# Mutating a minibinder against a Cytophaga thioesterase domain-containing protein

The target is a thioesterase domain-containing protein from Cytophaga, possibly just one domain of it.

Target sequence: MNPRLTYIQDRIGKVVTDSPSEISNWLQMTPVLAENGKIIVTVPVRADMTNMMKSIHGGIVATILDDLCGTVCLISAEDFFYATVTLNVDYLRPAQIGDVLTCTAEVVRQGKSIINVHATLALPDGKLIARASSNLINTQVKTH

Starting binder sequence: GSDKVESVDVQIFPSKGGKVALLLFVKHSDGKTIVFPILVERNNIEKVKEALKELAKEYGLEDYPDFKEKLEKALKKIEKILKS

Backbone model:
Amino acid sequence: MNPRLTYIQDRIGKVVTDSPSEISNWLQMTPVLAENGKIIVTVPVRADMTNMMKSIHGGIVATILDDLCGTVCLISAEDFFYATVTLNVDYLRPAQIGDVLTCTAEVVRQGKSIINVHATLALPDGKLIARASSNLINTQVKTH
Amino acid sequence: GSDKVESVDVQIFPSKGGKVALLLFVKHSDGKTIVFPILVERNNIEKVKEALKELAKEYGLEDYPDFKEKLEKALKKIEKILKS
Repeated sequence: MNPRLTYIQDRIGKVVTDSPSEISNWLQMTPVLAENGKIIVTVPVRADMTNMMKSIHGGIVATILDDLCGTVCLISAEDFFYATVTLNVDYLRPAQIGDVLTCTAEVVRQGKSIINVHATLALPDGKLIARASSNLINTQVKTH
Repeated sequence: GSDKVESVDVQIFPSKGGKVALLLFVKHSDGKTIVFPILVERNNIEKVKEALKELAKEYGLEDYPDFKEKLEKALKKIEKILKS
């Protein structure tokens, strides 16, 4: 059993605040599903994530997507850290303070050195705020 | 001001091993959304239906016509997924 997958599965339904990744803790994500190749979390839109129009900043949207693309690699791959090579984000709709967003990340292809991931960020009604594709490379740095 | 239920949404997410995550989103007039995540399996689906009825009564969701329609649609999809 991948210990990073076990870590997330032990926290289903709870806000993750004890990650070694400070940005992940700042996001206040709640995992709702985690399995090899797939993770789903919820993320509340807080005032400190928004612009002057009270919509989530595009940079924060990208941060959520990137974090979950990295996480799905960590729970699905060998005991190495992966680094983002590409992150392509299509911005589709705004989100407002008080919305609770759903971020889904799935492994599309797990290669020897590179993992390709697809991720989406959605409103409660299922309409997409954004979608992303990412390539992540095995750094050869061990997780333990 | 009063914090009334403004809208409800239901989404489902299939998982491996014959499981489906059901997420119930309840948006209040103050702009806050409460999320109820429920893991549904073939062996607990009737218990989940009962729990959702009690949750709907507790949070005053029974009077929202689109809630009932959205929930029934989600449950039919879950039953189809769990059938395989």

All structures and effects described here were computed with a structural model and, though plausible, have not been verified by experiment.

## Step 1

Mutating the starting binder with Gln11→Met, Lys16→Leu, Phe25→Tyr and Thr33→Trp gave a large predicted loss. The model could not place the variant reliably. Gln11, Lys16 and Thr33 had made hydrogen bonds to the target's backbone, while Phe25 rested on target Pro124. Stripping out polar partners may have cost anchoring, but no single mutation could be blamed. The starting binder remained the working design, the best so far.

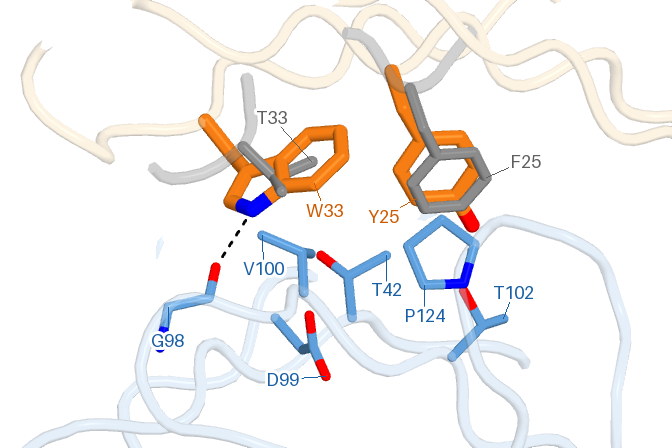
Thr33→Trp and Phe25→Tyr near target Gly98, Val100 and Pro124, with old side chains gray, new ones orange and target residues blue. These views use one predicted model apiece and draw its polar contacts as dashes; some don't hold up in repeat predictions, and the text doesn't count them.

## Step 2

Ser15→Lys, Ala21→Met and Leu23→Ile together were predicted to diminish binding sharply, leaving no dependable pose. Ser15 had lain against target Leu33 and hydrogen-bonded to target Glu35, Ala21 had grazed the same leucine, and Leu23 had contacted target Val32. Longer or differently branched side chains may have crowded this patch. The set was discarded.

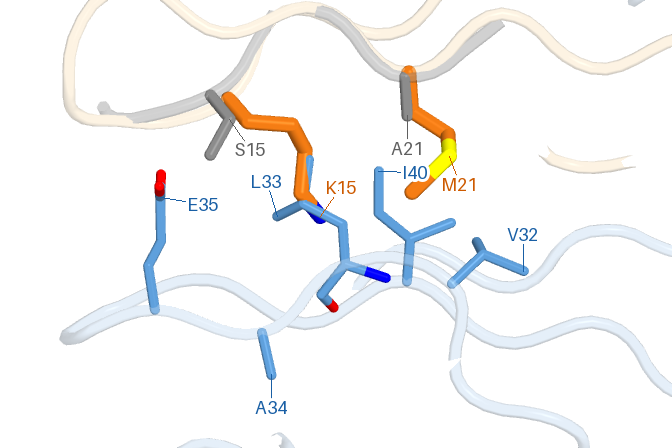
Ser15→Lys and Ala21→Met, overlaid on the earlier design's pose, near target Val32, Leu33 and Glu35.

## Step 3

Val35→Pro, in the binder's third strand, brought a predicted gain and entered the working design. Proline leaned on target Val100 just as valine had, and binder Leu23 picked up a contact with target Thr42. Proline restricts the backbone, so it may have held the strand in a shape that seated its neighbors better.

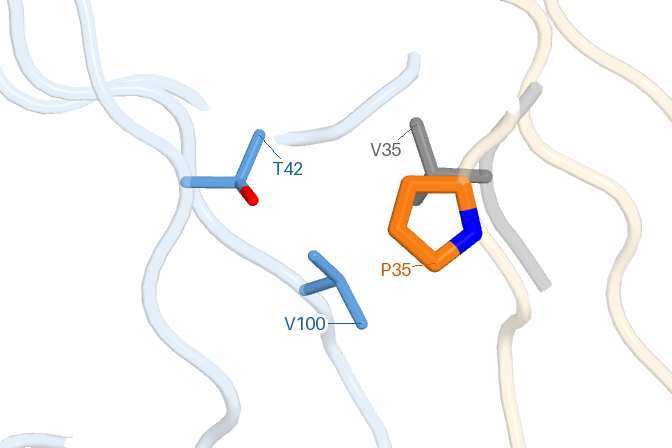
Val35→Pro with target Thr42 and Val100.

## Step 4

The combination of Asp9→Glu, Lys16→His and Gly31→His was predicted to be harmful and was dropped. Glu9 kept aspartate's contacts with target Pro124 and Asp125, and position 31 still only brushed the target. In the binder's loop, His16 held on to target Glu35 but lacked lysine's hydrogen bond to the backbone of target Asn36. Binder Leu23 also left target Thr42. Either missing contact could have contributed.

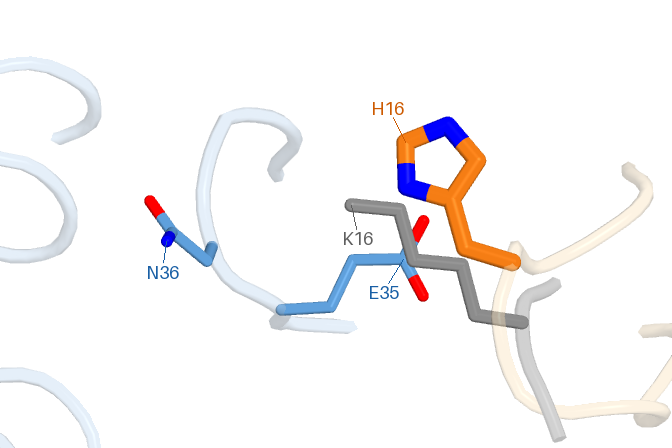
Lys16→His with target Glu35 and Asn36.

## Step 5

Asp9→Asn, in the first strand, was predicted to be harmless but no improvement, and was not kept. Asparagine sat against target Pro124 and Asp125 as aspartate had. Nearby, binder Gln11 traded its hydrogen bond to the target's Asp125 backbone for bonds to Thr102 and the Leu123 backbone. Removing a negative charge beside an acidic target residue can relieve repulsion, but brought no evident benefit here.

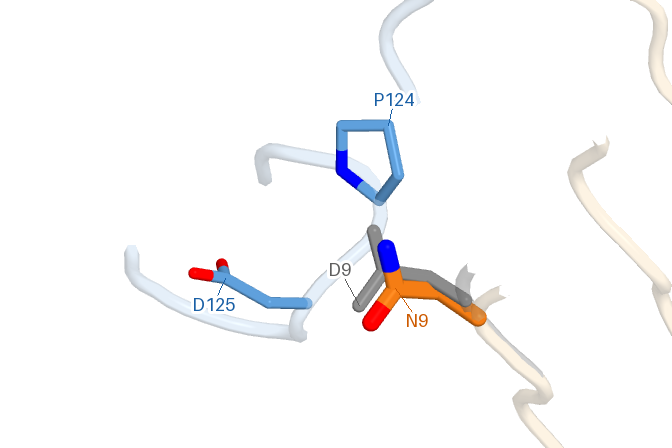
Asp9→Asn with target Pro124 and Asp125.

## Step 6

Asp9→Asn, Ile12→Leu, Pro37→Tyr and Ser84→Gln were jointly predicted to boost binding, and all were carried forward. Pro37 had touched only target Val32. Tyrosine, with its broad ring and hydroxyl group, also reached target Ile12 and hydrogen-bonded to the Val32 backbone. Binder Gln11 switched partners as in step 5, while binder positions 12 and 84 had no lasting target contact. Since Asn9 alone had been neutral, tyrosine was the likeliest contributor, though it was not tested alone.

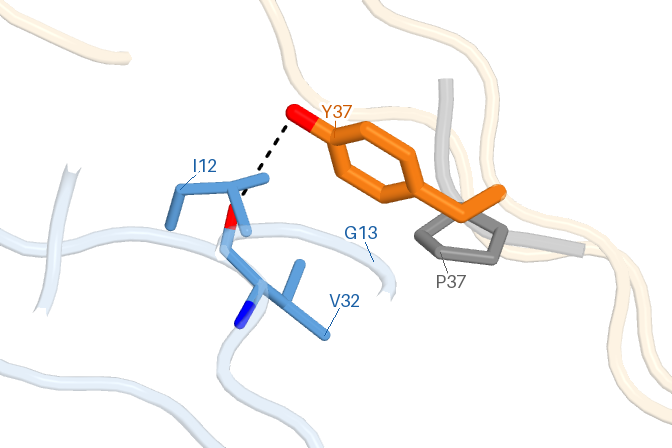
Pro37→Tyr with target Ile12, Gly13 and Val32.

## Step 7

Phe13→His, Lys32→Arg and Pro35→Ala were predicted to be tolerated, with no net gain, so the working design stood. His13 retained phenylalanine's contact with target Ile40 but not with Thr102. Arg32, like lysine, only skimmed target Gly98, and the small Ala35 hardly reached target Val100. Binder Tyr37 lost its hydrogen bond to the target's Val32 backbone. The interface apparently had some slack at these sites.

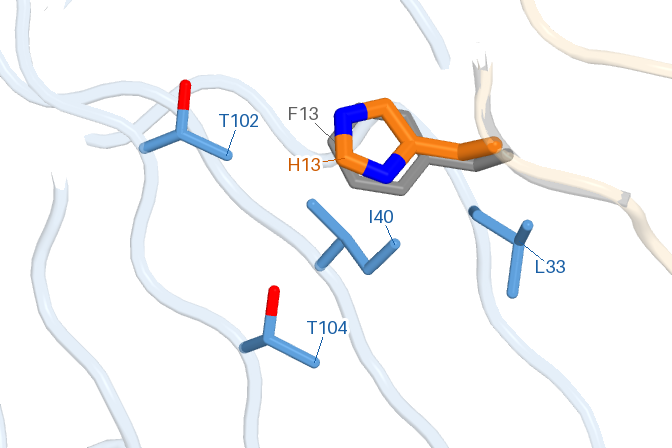
Phe13→His with target Leu33, Ile40 and Thr102.

## Step 8

Phe13→Lys was predicted to be severely damaging and was rejected. The phenyl ring had covered target Ile40 and Thr102, whereas the lysine variant found no convincing placement. Given that histidine had been accommodated, this first-strand site probably suited a flat ring better than a flexible, charged chain.

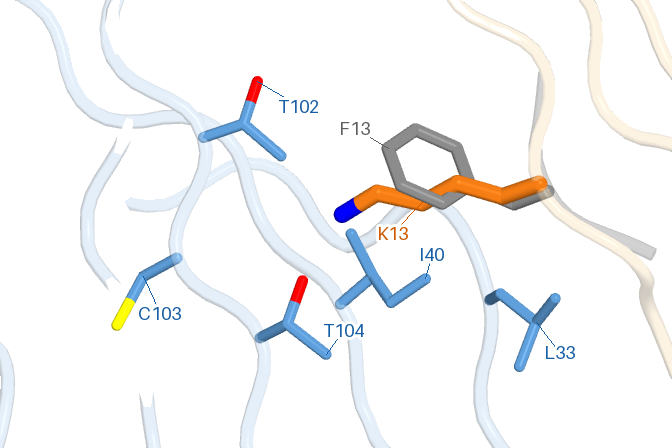
Phe13→Lys, overlaid on the earlier design's pose, near target Leu33, Ile40 and Thr102.

## Step 9

Gly17→Glu, in the binder's loop, was predicted to be advantageous and joined the working design. Glycine had made no steady contact, and glutamate only brushed target Gln9. The larger changes lay elsewhere: binder Tyr37 gave up target Ile12 and its bond to the Val32 backbone, settling against Thr30 and Thr42 and hydrogen-bonding to the latter. Binder Ser15 lost its hydrogen bond to target Glu35. The benefit may have been indirect, with a less flexible loop altering how the binder sat.

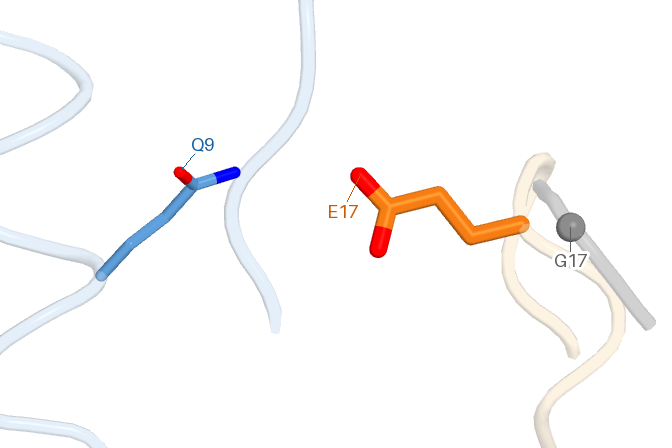
Gly17→Glu with target Gln9.

## Step 10

A large predicted loss followed Leu23→His, in the second strand, and leucine stayed. It had pressed against target Val32, but with histidine the model could not settle on a binding position. A rigid, polar ring was presumably a poor match, in both shape and chemistry, for this hydrophobic contact.

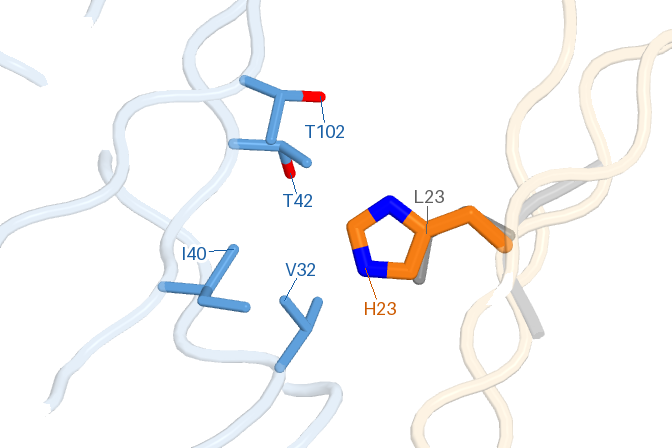
Leu23→His with target Val32, Ile40 and Thr42.

## Step 11

Gln11→Ala, Leu23→Glu, Lys32→Arg and Tyr37→Phe were together predicted to be very harmful and were abandoned. No trustworthy pose emerged. Alanine could not supply Gln11's hydrogen bonds, phenylalanine lacked the hydroxyl that Tyr37 offered target Thr42, and Glu23 put a charge where leucine had met target Val32. Any of these could have hurt, while the peripheral Arg32 had already appeared in a tolerated variant.

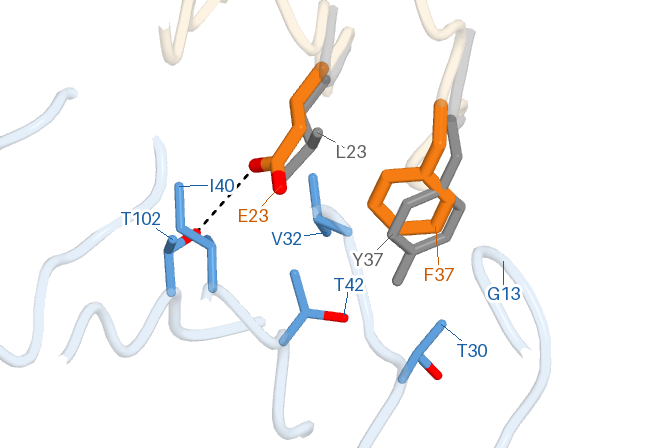
Tyr37→Phe and Leu23→Glu with target Thr30, Val32 and Thr42.

## Step 12

With Ser15→Asp, Phe25→Tyr and Thr33→Asn, predicted binding fell steeply, and the working design was unchanged. The variant's placement was uncertain. Ser15 had touched target Leu33, Phe25 had spanned target Val100 and Pro124, and Thr33 had bonded to target Gly98 while resting on Val100. Each mutation added polarity beside a hydrophobic side chain, a plausible cost, although their effects could not be separated.

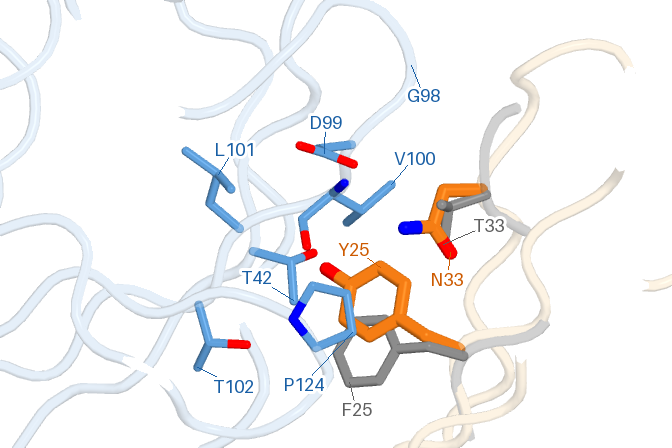
Phe25→Tyr and Thr33→Asn, overlaid on the earlier design's pose, near target Gly98, Val100 and Pro124.

## Step 13

On its own, Thr33→Trp was predicted to be tolerated, without a gain that would earn it a place. Tryptophan preserved the backbone-to-backbone hydrogen bond with target Gly98 but lost threonine's side-chain bond there. It spread over target Asp99, Val100 and Pro124 and hydrogen-bonded to Asp99. Meanwhile, binder Gln11 lost its bonds to target Thr102 and Leu123, so gains and losses may have canceled. Tryptophan alone was thus unlikely to explain step 1.

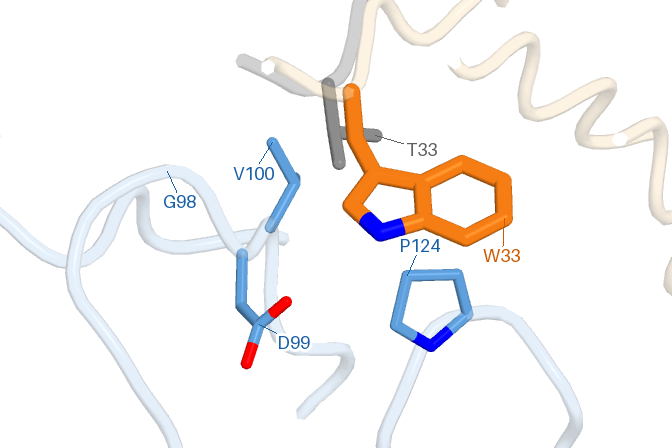
Thr33→Trp with target Gly98, Asp99, Val100 and Pro124.

## Step 14

Phe25→Leu, in the second strand, left predicted binding essentially unchanged and was not adopted. Leucine reached target Val100 and Pro124 just as phenylalanine had. Around it, binder Phe13 and Ala21 met target Val32, binder Leu23 moved from Val32 to Thr42, and binder Pro35 let go of Val100. The site seemed to need a hydrophobic side chain, but not necessarily an aromatic one.

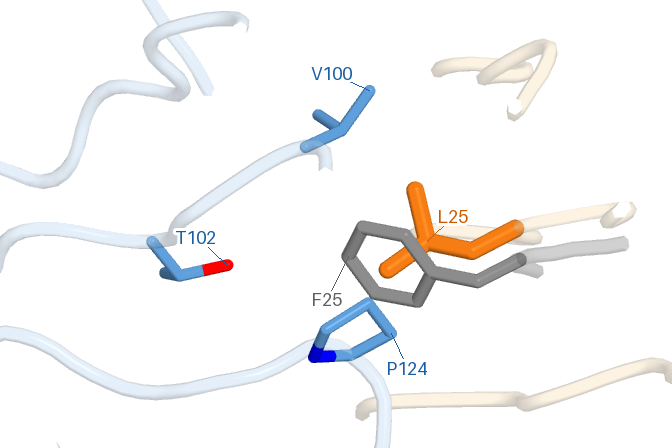
Phe25→Leu with target Val100, Thr102 and Pro124.

## Step 15

Introducing Gln11→Trp, Phe25→Trp and Thr33→Asn was predicted to diminish binding greatly, so none was retained. The model offered no reliable complex. Gln11 and Phe25 had both lain against target Pro124, where a pair of tryptophans may have been too bulky. The mutations also replaced the side chains that bonded to target Thr102, Leu123 and Gly98, leaving several possible causes.

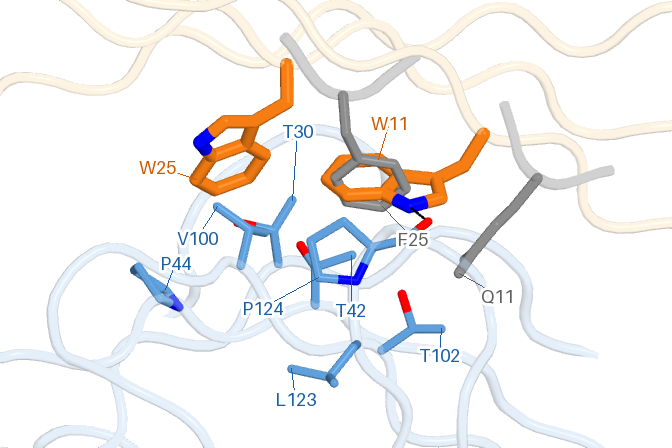
Gln11→Trp and Phe25→Trp with target Val100, Thr102, Leu123 and Pro124.

## Step 16

Leu23→Met produced a large predicted loss and was set aside. Methionine still touched target Val32, but the surroundings shifted. Binder Gln11 exchanged its bonds to target Thr102 and Leu123 for one to the Asp125 backbone, binder Tyr37 moved off target Thr30 and onto Ile12, and binder Glu17 approached the like-charged target Glu35. These shifts did not fully explain so large a loss, but leucine's shape evidently mattered as well as its hydrophobicity.

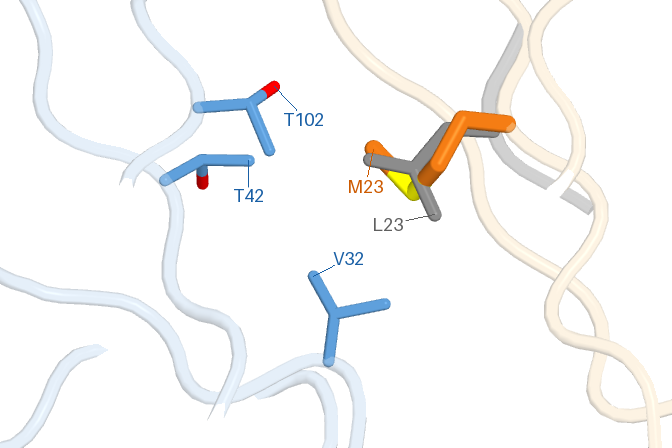
Leu23→Met with target Val32, Thr42 and Thr102.

## Step 17

Phe13→His, Asn43→Glu and Asp66→Gly were predicted to be helpful as a set and became part of the working design. His13 again kept target Ile40 and released Thr102, while binder loop positions 43 and 66 had no steady target contact. Binder Pro14 regained a backbone hydrogen bond to target Lys38, and binder Phe25 reached target Thr42. These additions may have outweighed the close approach of binder Glu17 to target Glu35, but no single mutation could be credited.

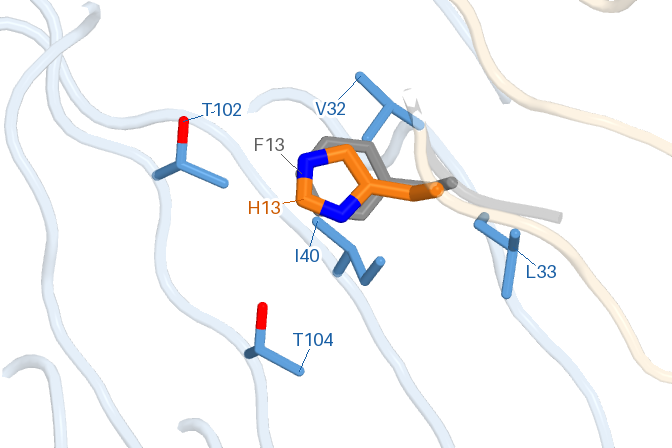
Phe13→His with target Val32, Ile40 and Thr102.

## Step 18

His28→Tyr, in the second strand, was predicted to be harmless, offered no advantage and was left out. Neither side chain engaged the target consistently. Binder Pro14 lost its bond to target Lys38 with little consequence, suggesting that this bond was not decisive.

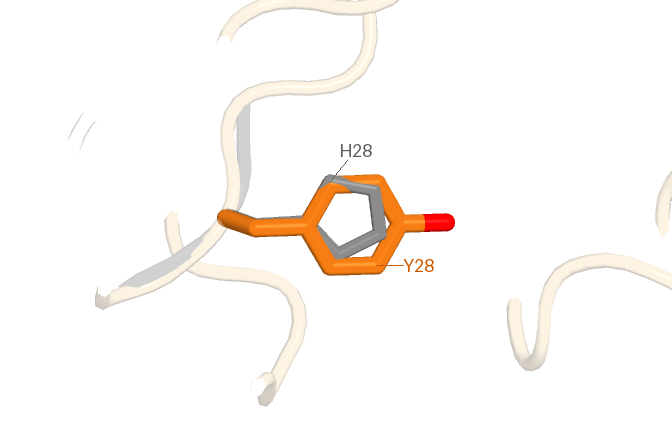
His28→Tyr, with no target residue close enough to be drawn.

## The final design

The best design was the one from step 17, with a large predicted gain over the start and a confidently modelled interface. It carried Asp9→Asn, Ile12→Leu, Phe13→His, Gly17→Glu, Val35→Pro, Pro37→Tyr, Asn43→Glu, Asp66→Gly and Ser84→Gln.

Final binder sequence: GSDKVESVNVQLHPSKEGKVALLLFVKHSDGKTIPFYILVERENIEKVKEALKELAKEYGLEDYPGFKEKLEKALKKIEKILKQ

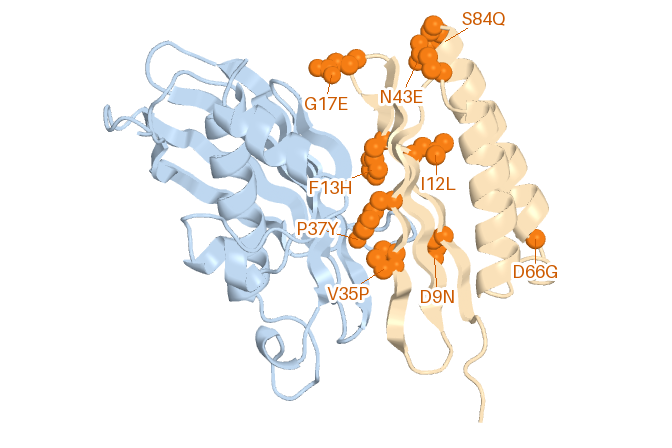
The final complex, with the target pale blue, the binder pale orange and side chains that differ from the start as orange spheres.

## What this target wants from a binder

The predictions favored a binder whose strands covered the target's hydrophobic Val32, Ile40, Val100 and Pro124. Binder position 23 was the most exacting: leucine suited it, and every variant that replaced it, even with methionine alone, suffered a large predicted loss. Position 13 favored a ring, phenylalanine or histidine, against target Ile40. Position 25 accepted phenylalanine or leucine, and proline outperformed valine at position 35.

The favored designs also had polar anchors. Binder Gln11 bonded to target Thr102 and the backbone of Leu123 and Pro124, Lys16 held target Glu35 and Asn36, and Tyr37 combined packing with a bond to target Thr42. Position 33 paired backbones with target Gly98 using either threonine or tryptophan. Glutamate was preferred to glycine at loop position 17, probably for an indirect reason.

The predictions argued most clearly against lysine at binder position 13 and against disturbing Leu23. They also advised caution with replacing Gln11, Ser15 or Lys16, and with tyrosine or tryptophan at position 25, though those mutations were only seen in combinations. Extra contacts alone did not guarantee a predicted gain, since a new side chain could unsettle its neighbors.